Researcher: The target is an SRPBCC family protein from the Terrabacteria group: MSDSKKPTWSASGVVDAPPKEVWKALVRFLEQSGLGKVTVDEAERRVSLQGEWWYRGEHIVKDHNGGSLIQYRVYNIAPGTTRWMVPLFAPSKGKLREQFQDLLRTLGQTLRAGARYRPSKISSE

The starting nanobody, numbered sequentially, is: EVQLVESGGGVVQPGRSLRLSCAASGYTLLFVIMSWVRQAPGKGLEWIGDIPGNDITNYNPSLKSLVTISRDDSTNTLYLQMNSLRAEDTAIYYCAKWKFPKPTDIYLWGKGTLVTVSS

Modeller: Every structure here, and the effect of every substitution, is computed rather than measured.

Researcher: What does F31→V in the binder's CDR1 do?

Modeller: It comes out behind the start in the prediction. F31 nestles among target W54, Y55, P91 and L96, whereas the valine design cannot be placed reliably on the target. Valine is hydrophobic too, but probably too short to fill that space.

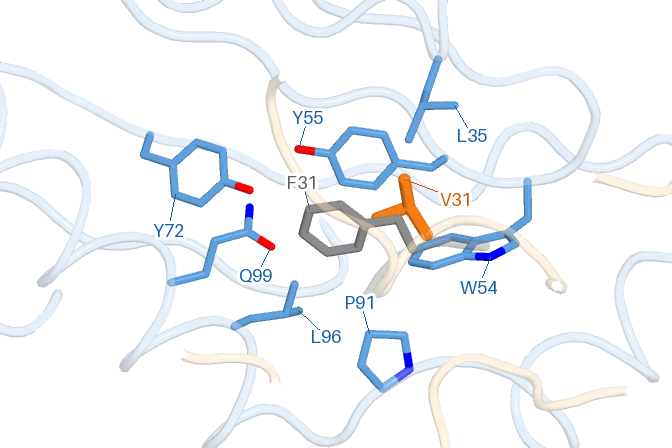
F31→V near target W54, Y55, P91 and L96, with the old side chain gray, the new one orange and target residues blue. Dashes in these pictures mark polar contacts in a single prediction; the text counts only contacts that most of the models share.

Researcher: And G53→E in CDR2?

Modeller: That is computed to be unfavorable. G53 forms a backbone hydrogen bond with target F89, and with glutamate the binding mode becomes uncertain. Such a close approach may need glycine's small size or backbone freedom.

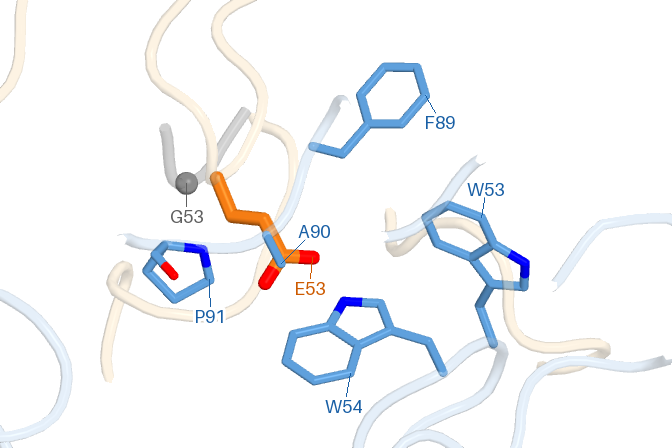
G53→E, overlaid on the earlier pose, near target F89, A90 and P91.

Researcher: What about F100→G in CDR3?

Modeller: It comes out ahead in the prediction and becomes the running best. The phenylalanine rests against target W53, which glycine only grazes. Removing the ring may let the loop settle better, since neighboring binder P101 now also reaches target T82.

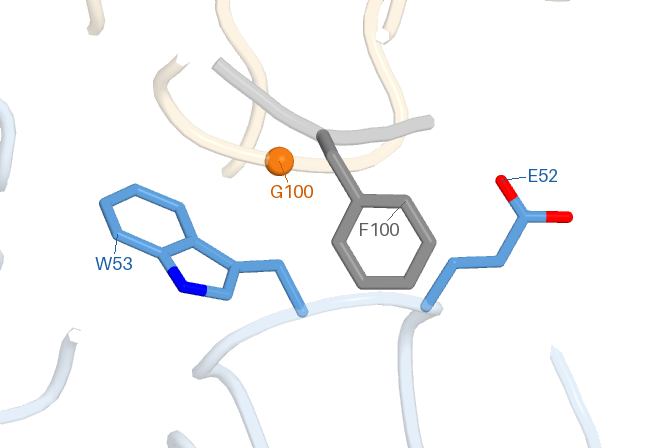
F100→G beside target E52 and W53.

Researcher: Suppose we add I33→M, K97→N and Y107→K.

Modeller: The design falls far behind in the prediction, with no dependable pose. In the running best, binder I33 touches target F89 and binder K97 forms a salt bridge with target E52, which binder Y107 contacts in the starting design. Asparagine cannot keep that charge pairing, though any of the substitutions could contribute.

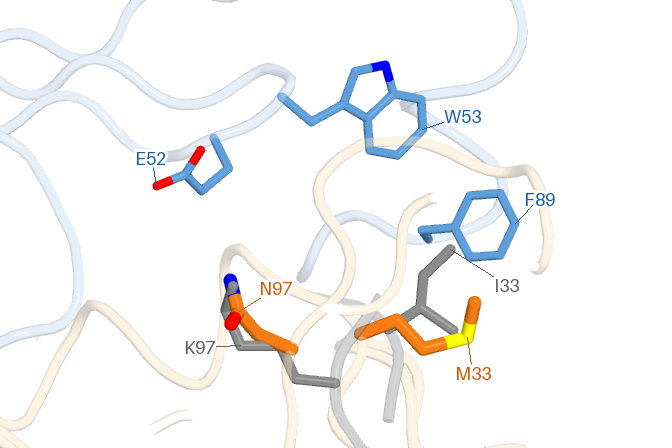
I33→M and K97→N with target E52, W53 and F89.

Researcher: How do G53→Y, K99→N and P101→M fare?

Modeller: Together they are computed to be strongly unfavorable. Beforehand, binder G53 bonds to target F89, binder K99 lies against target E52, and binder P101 fits among target W53, T82, M85 and F89. The new contacts are unresolved, but disturbing both CDR2 and CDR3 may spoil the fit around F89.

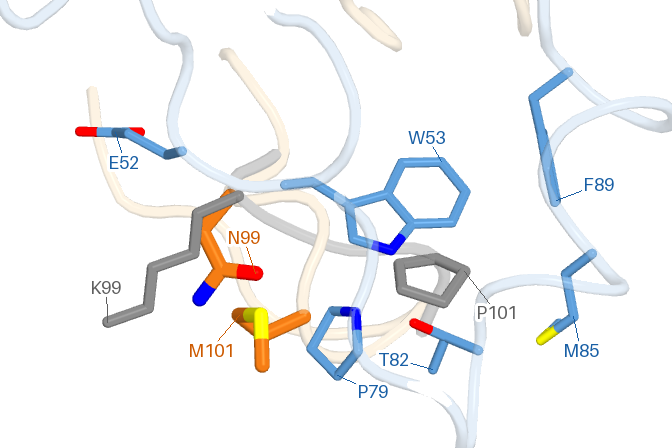
P101→M and K99→N, overlaid on the earlier pose, near target E52, W53, M85 and F89.

Researcher: And Y27→L, I33→S and P101→Y?

Modeller: This set comes out far behind, and the prediction settles on no clear complex. It replaces binder Y27, which leans on target L35, along with two partners of target F89. Serine offers less nonpolar surface than isoleucine, and tyrosine may crowd the proline's site, but their effects cannot be separated.

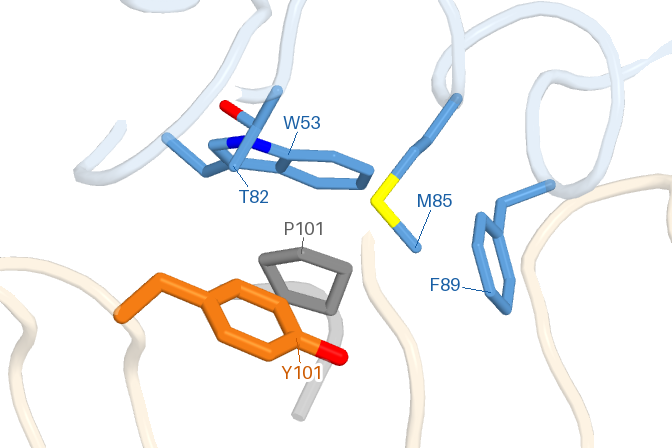
P101→Y, overlaid on the earlier pose, among target W53, T82, M85 and F89.

Researcher: What happens with P52→A, G53→L and G100→P?

Modeller: They are computed to be very unfavorable, leaving the binder's placement unclear. Binder P52 and G53 normally meet target F89, while binder G100 skims target W53. Each substitution adds or removes a glycine or proline, so altered loop shape is a plausible cause.

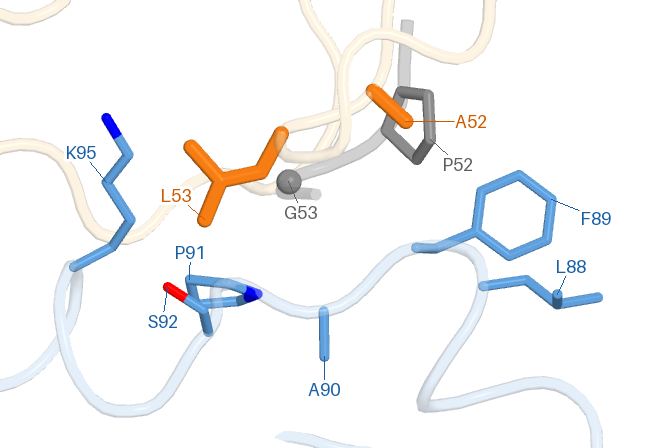
G53→L and P52→A near target L88, F89 and P91.

Researcher: What does P101→Q do alone?

Modeller: It puts the design far behind in the prediction, without a trustworthy pose. This isolates the proline that sits against target W53, T82, M85 and F89. That mostly nonpolar patch probably suits a compact, rigid ring better than flexible, polar glutamine.

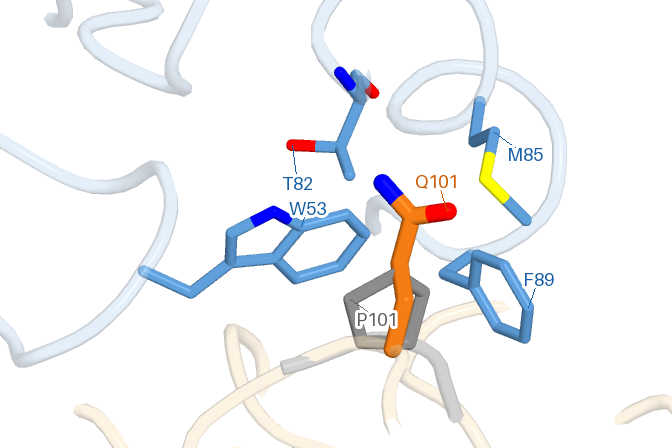
P101→Q, overlaid on the earlier pose, with target W53, T82, M85 and F89.

Researcher: Within CDR1, what about Y27→W, L30→F and F31→E?

Modeller: The computed effect is strongly unfavorable, and no new contacts can be trusted. Binder Y27 ordinarily touches target L35, and binder L30 meets target P91 and K95. Binder F31 fills its hydrophobic site and hydrogen-bonds through its backbone to target W54. Burying a charge there is probably costly, although the larger rings may also interfere.

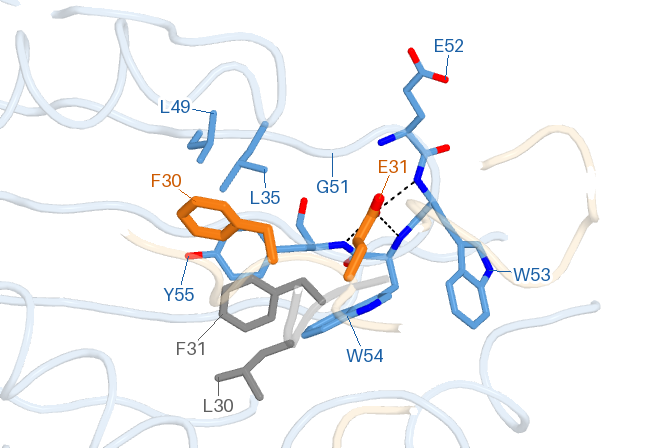
F31→E and L30→F with target L35, W54 and Y55.

Researcher: And T28→R, I33→M and D55→L?

Modeller: That design lands far behind in the prediction, with its orientation undetermined. In the running best, binder T28 brushes target L35, binder I33 contacts target F89, and binder D55 pairs with target K95. Leucine cannot form that salt bridge, but nothing singles it out as the cause.

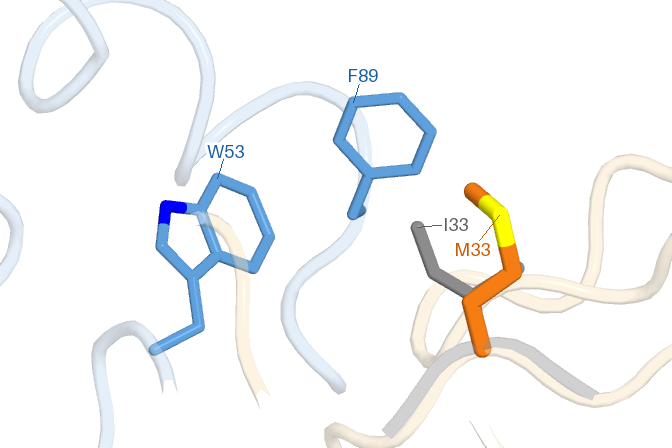
I33→M, overlaid on the earlier pose, beside target W53 and F89.

Researcher: How about Y27→F, P52→A and K99→P?

Modeller: They come out behind in the prediction. Binder position 27 trades packing against target L35 for a backbone hydrogen bond with target G34. Binder A52 still meets target F89, while binder P99 only skims target E52 and W53. Elsewhere, binder L30 gains target Q99, but binder P101 loses F89. Looser CDR3 packing may outweigh the gains.

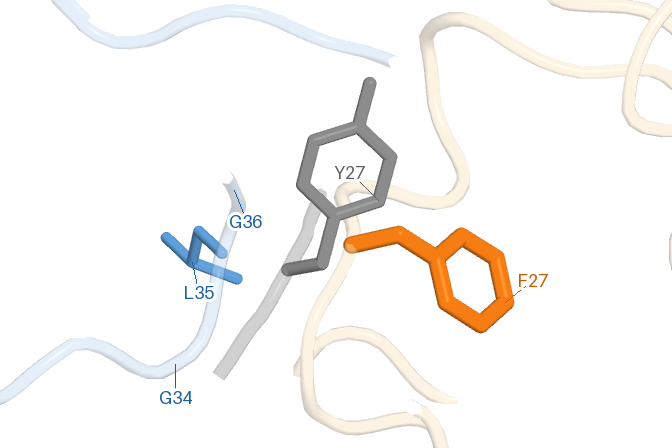
Y27→F near target G34, L35 and G36, with the old binder overlaid on the new pose.

Researcher: What if Y27→F comes with I56→A and T104→S?

Modeller: That combination is computed to be favorable, and all three join G100 in the running best. F27 lightly touches target G34, L35 and G36, while positions 56 and 104 have no lasting target contact before or after. Binder T28 gains hydrogen bonds to the backbone of target L35, and binder L30 reaches target Q99. Target K95 loses its salt bridge with binder D55, but also the nearby like charge of binder R71. CDR1 may be better seated, though no single substitution can take the credit.

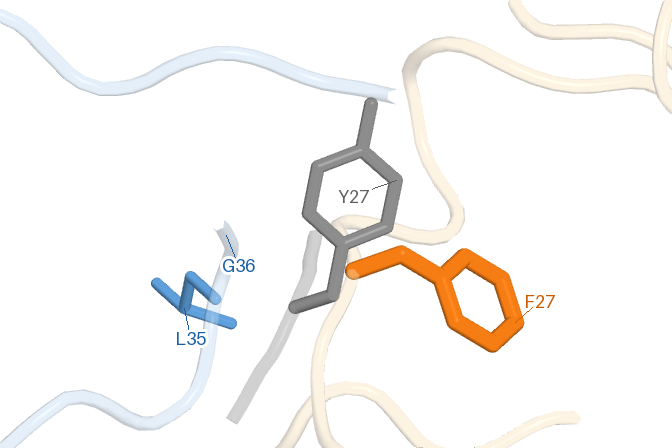
Y27→F beside target L35 and G36, with the old binder overlaid on the new pose.

Researcher: From there, what do T28→S, P52→A and K99→P do?

Modeller: They come out far behind in the prediction. Binder S28 touches target L35 and keeps the backbone-to-backbone bond, but lacks threonine's other hydrogen bond. Binder A52 retains target F89, and position 99 gives up its light contact with target E52 and W53. Binder P101 again loses F89, suggesting that P52→A, K99→P or both displace CDR3.

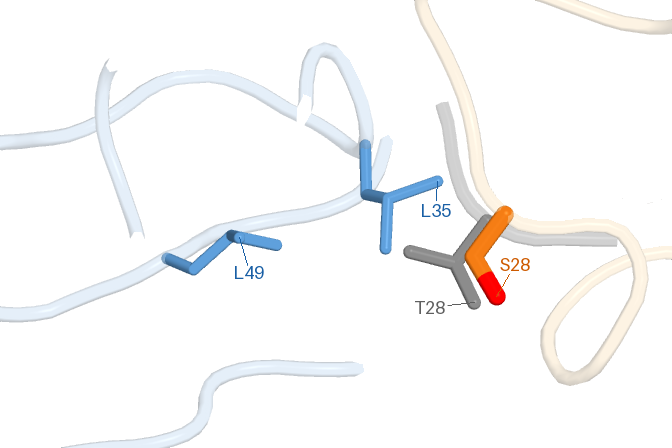
T28→S with target L35 and L49.

Researcher: And N54→M in CDR2?

Modeller: It is computed to be highly unfavorable, and no reliable complex emerges. N54 hydrogen-bonds to the backbones of target L88 and F89 and also rests against F89. Methionine lacks the side-chain amide, which probably helps fasten CDR2 to this exposed backbone.

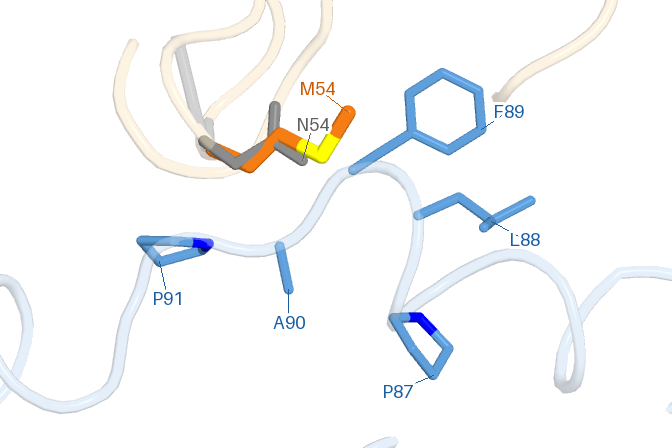
N54→M near target L88, F89 and A90.

Researcher: What does Y107→D in CDR3 do?

Modeller: It comes out far ahead in the prediction and enters the running best. The tyrosine only grazes target E52, and aspartate puts a like charge near it, which does not explain the gain. However, binder F27 and K97 now pack against E52, and binder I33 reaches target W53. Removing the bulky ring may let these residues close in.

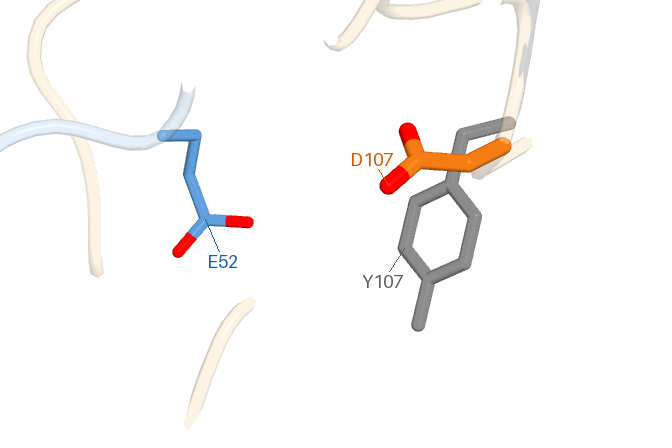
Y107→D beside target E52.

Researcher: What about F31→S, G53→F and K97→G?

Modeller: These are computed to be strongly unfavorable, with no well-defined arrangement. They remove the ring lying against target W54 and Y55, add bulk where the backbone bonds to target F89, and delete the salt-bridge partner of target E52. Each could plausibly hurt.

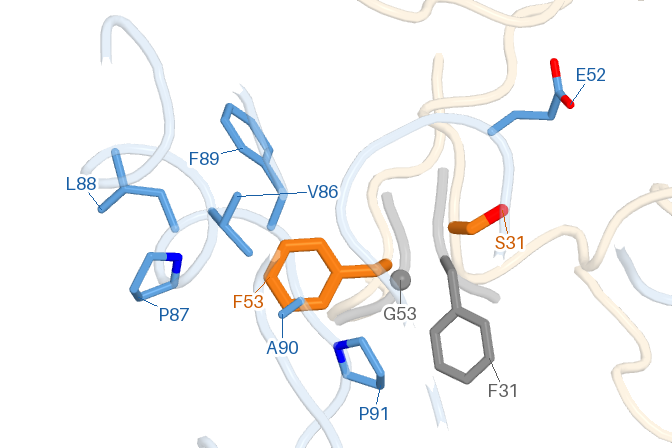
F31→S and G53→F, overlaid on the earlier pose, near target E52, F89 and P91.

Researcher: And T28→N?

Modeller: It comes out about level in the prediction, so threonine stays. Asparagine keeps the backbone-to-backbone bond with target L35 and replaces the other hydrogen bond with packing. The position seems to tolerate another small polar side chain.

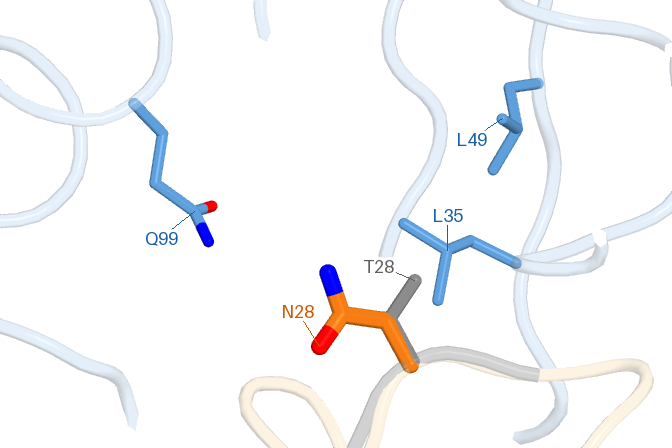
T28→N with target L35, L49 and Q99.

Researcher: Which design is best overall?

Modeller: The one carrying Y27→F, I56→A, F100→G, T104→S and Y107→D, which comes out far ahead of the start with a confidently predicted interface: EVQLVESGGGVVQPGRSLRLSCAASGFTLLFVIMSWVRQAPGKGLEWIGDIPGNDATNYNPSLKSLVTISRDDSTNTLYLQMNSLRAEDTAIYYCAKWKGPKPSDIDLWGKGTLVTVSS

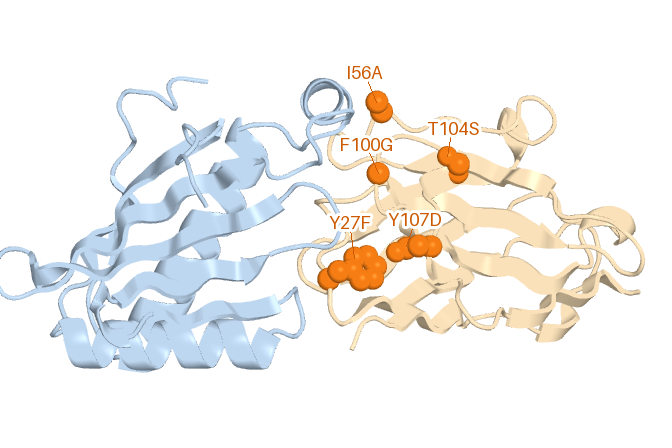
The final complex, with the target pale blue, the binder pale orange and side chains that differ from the start as orange spheres.

Researcher: What does this target want from a binder?

Modeller: The predictions favor a large aromatic at binder position 31, against target W54, Y55, P91 and L96, and proline at 101, against target W53, T82, M85 and F89. They favor glycine at 53 and asparagine at 54 for bonding to the backbone around target L88 and F89. Single substitutions support all four choices.

The best model also has nonpolar binder I33 and P52 on target F89, and positive binder K97 paired with target E52, although these positions change only in combinations. Threonine or asparagine at binder position 28 suits the pairing with target L35.

At binder positions 100 and 107, the predictions prefer glycine and aspartate, respectively, to aromatic rings. They argue against shrinking F31, enlarging G53, replacing N54 or P101, and combining P52→A with K99→P.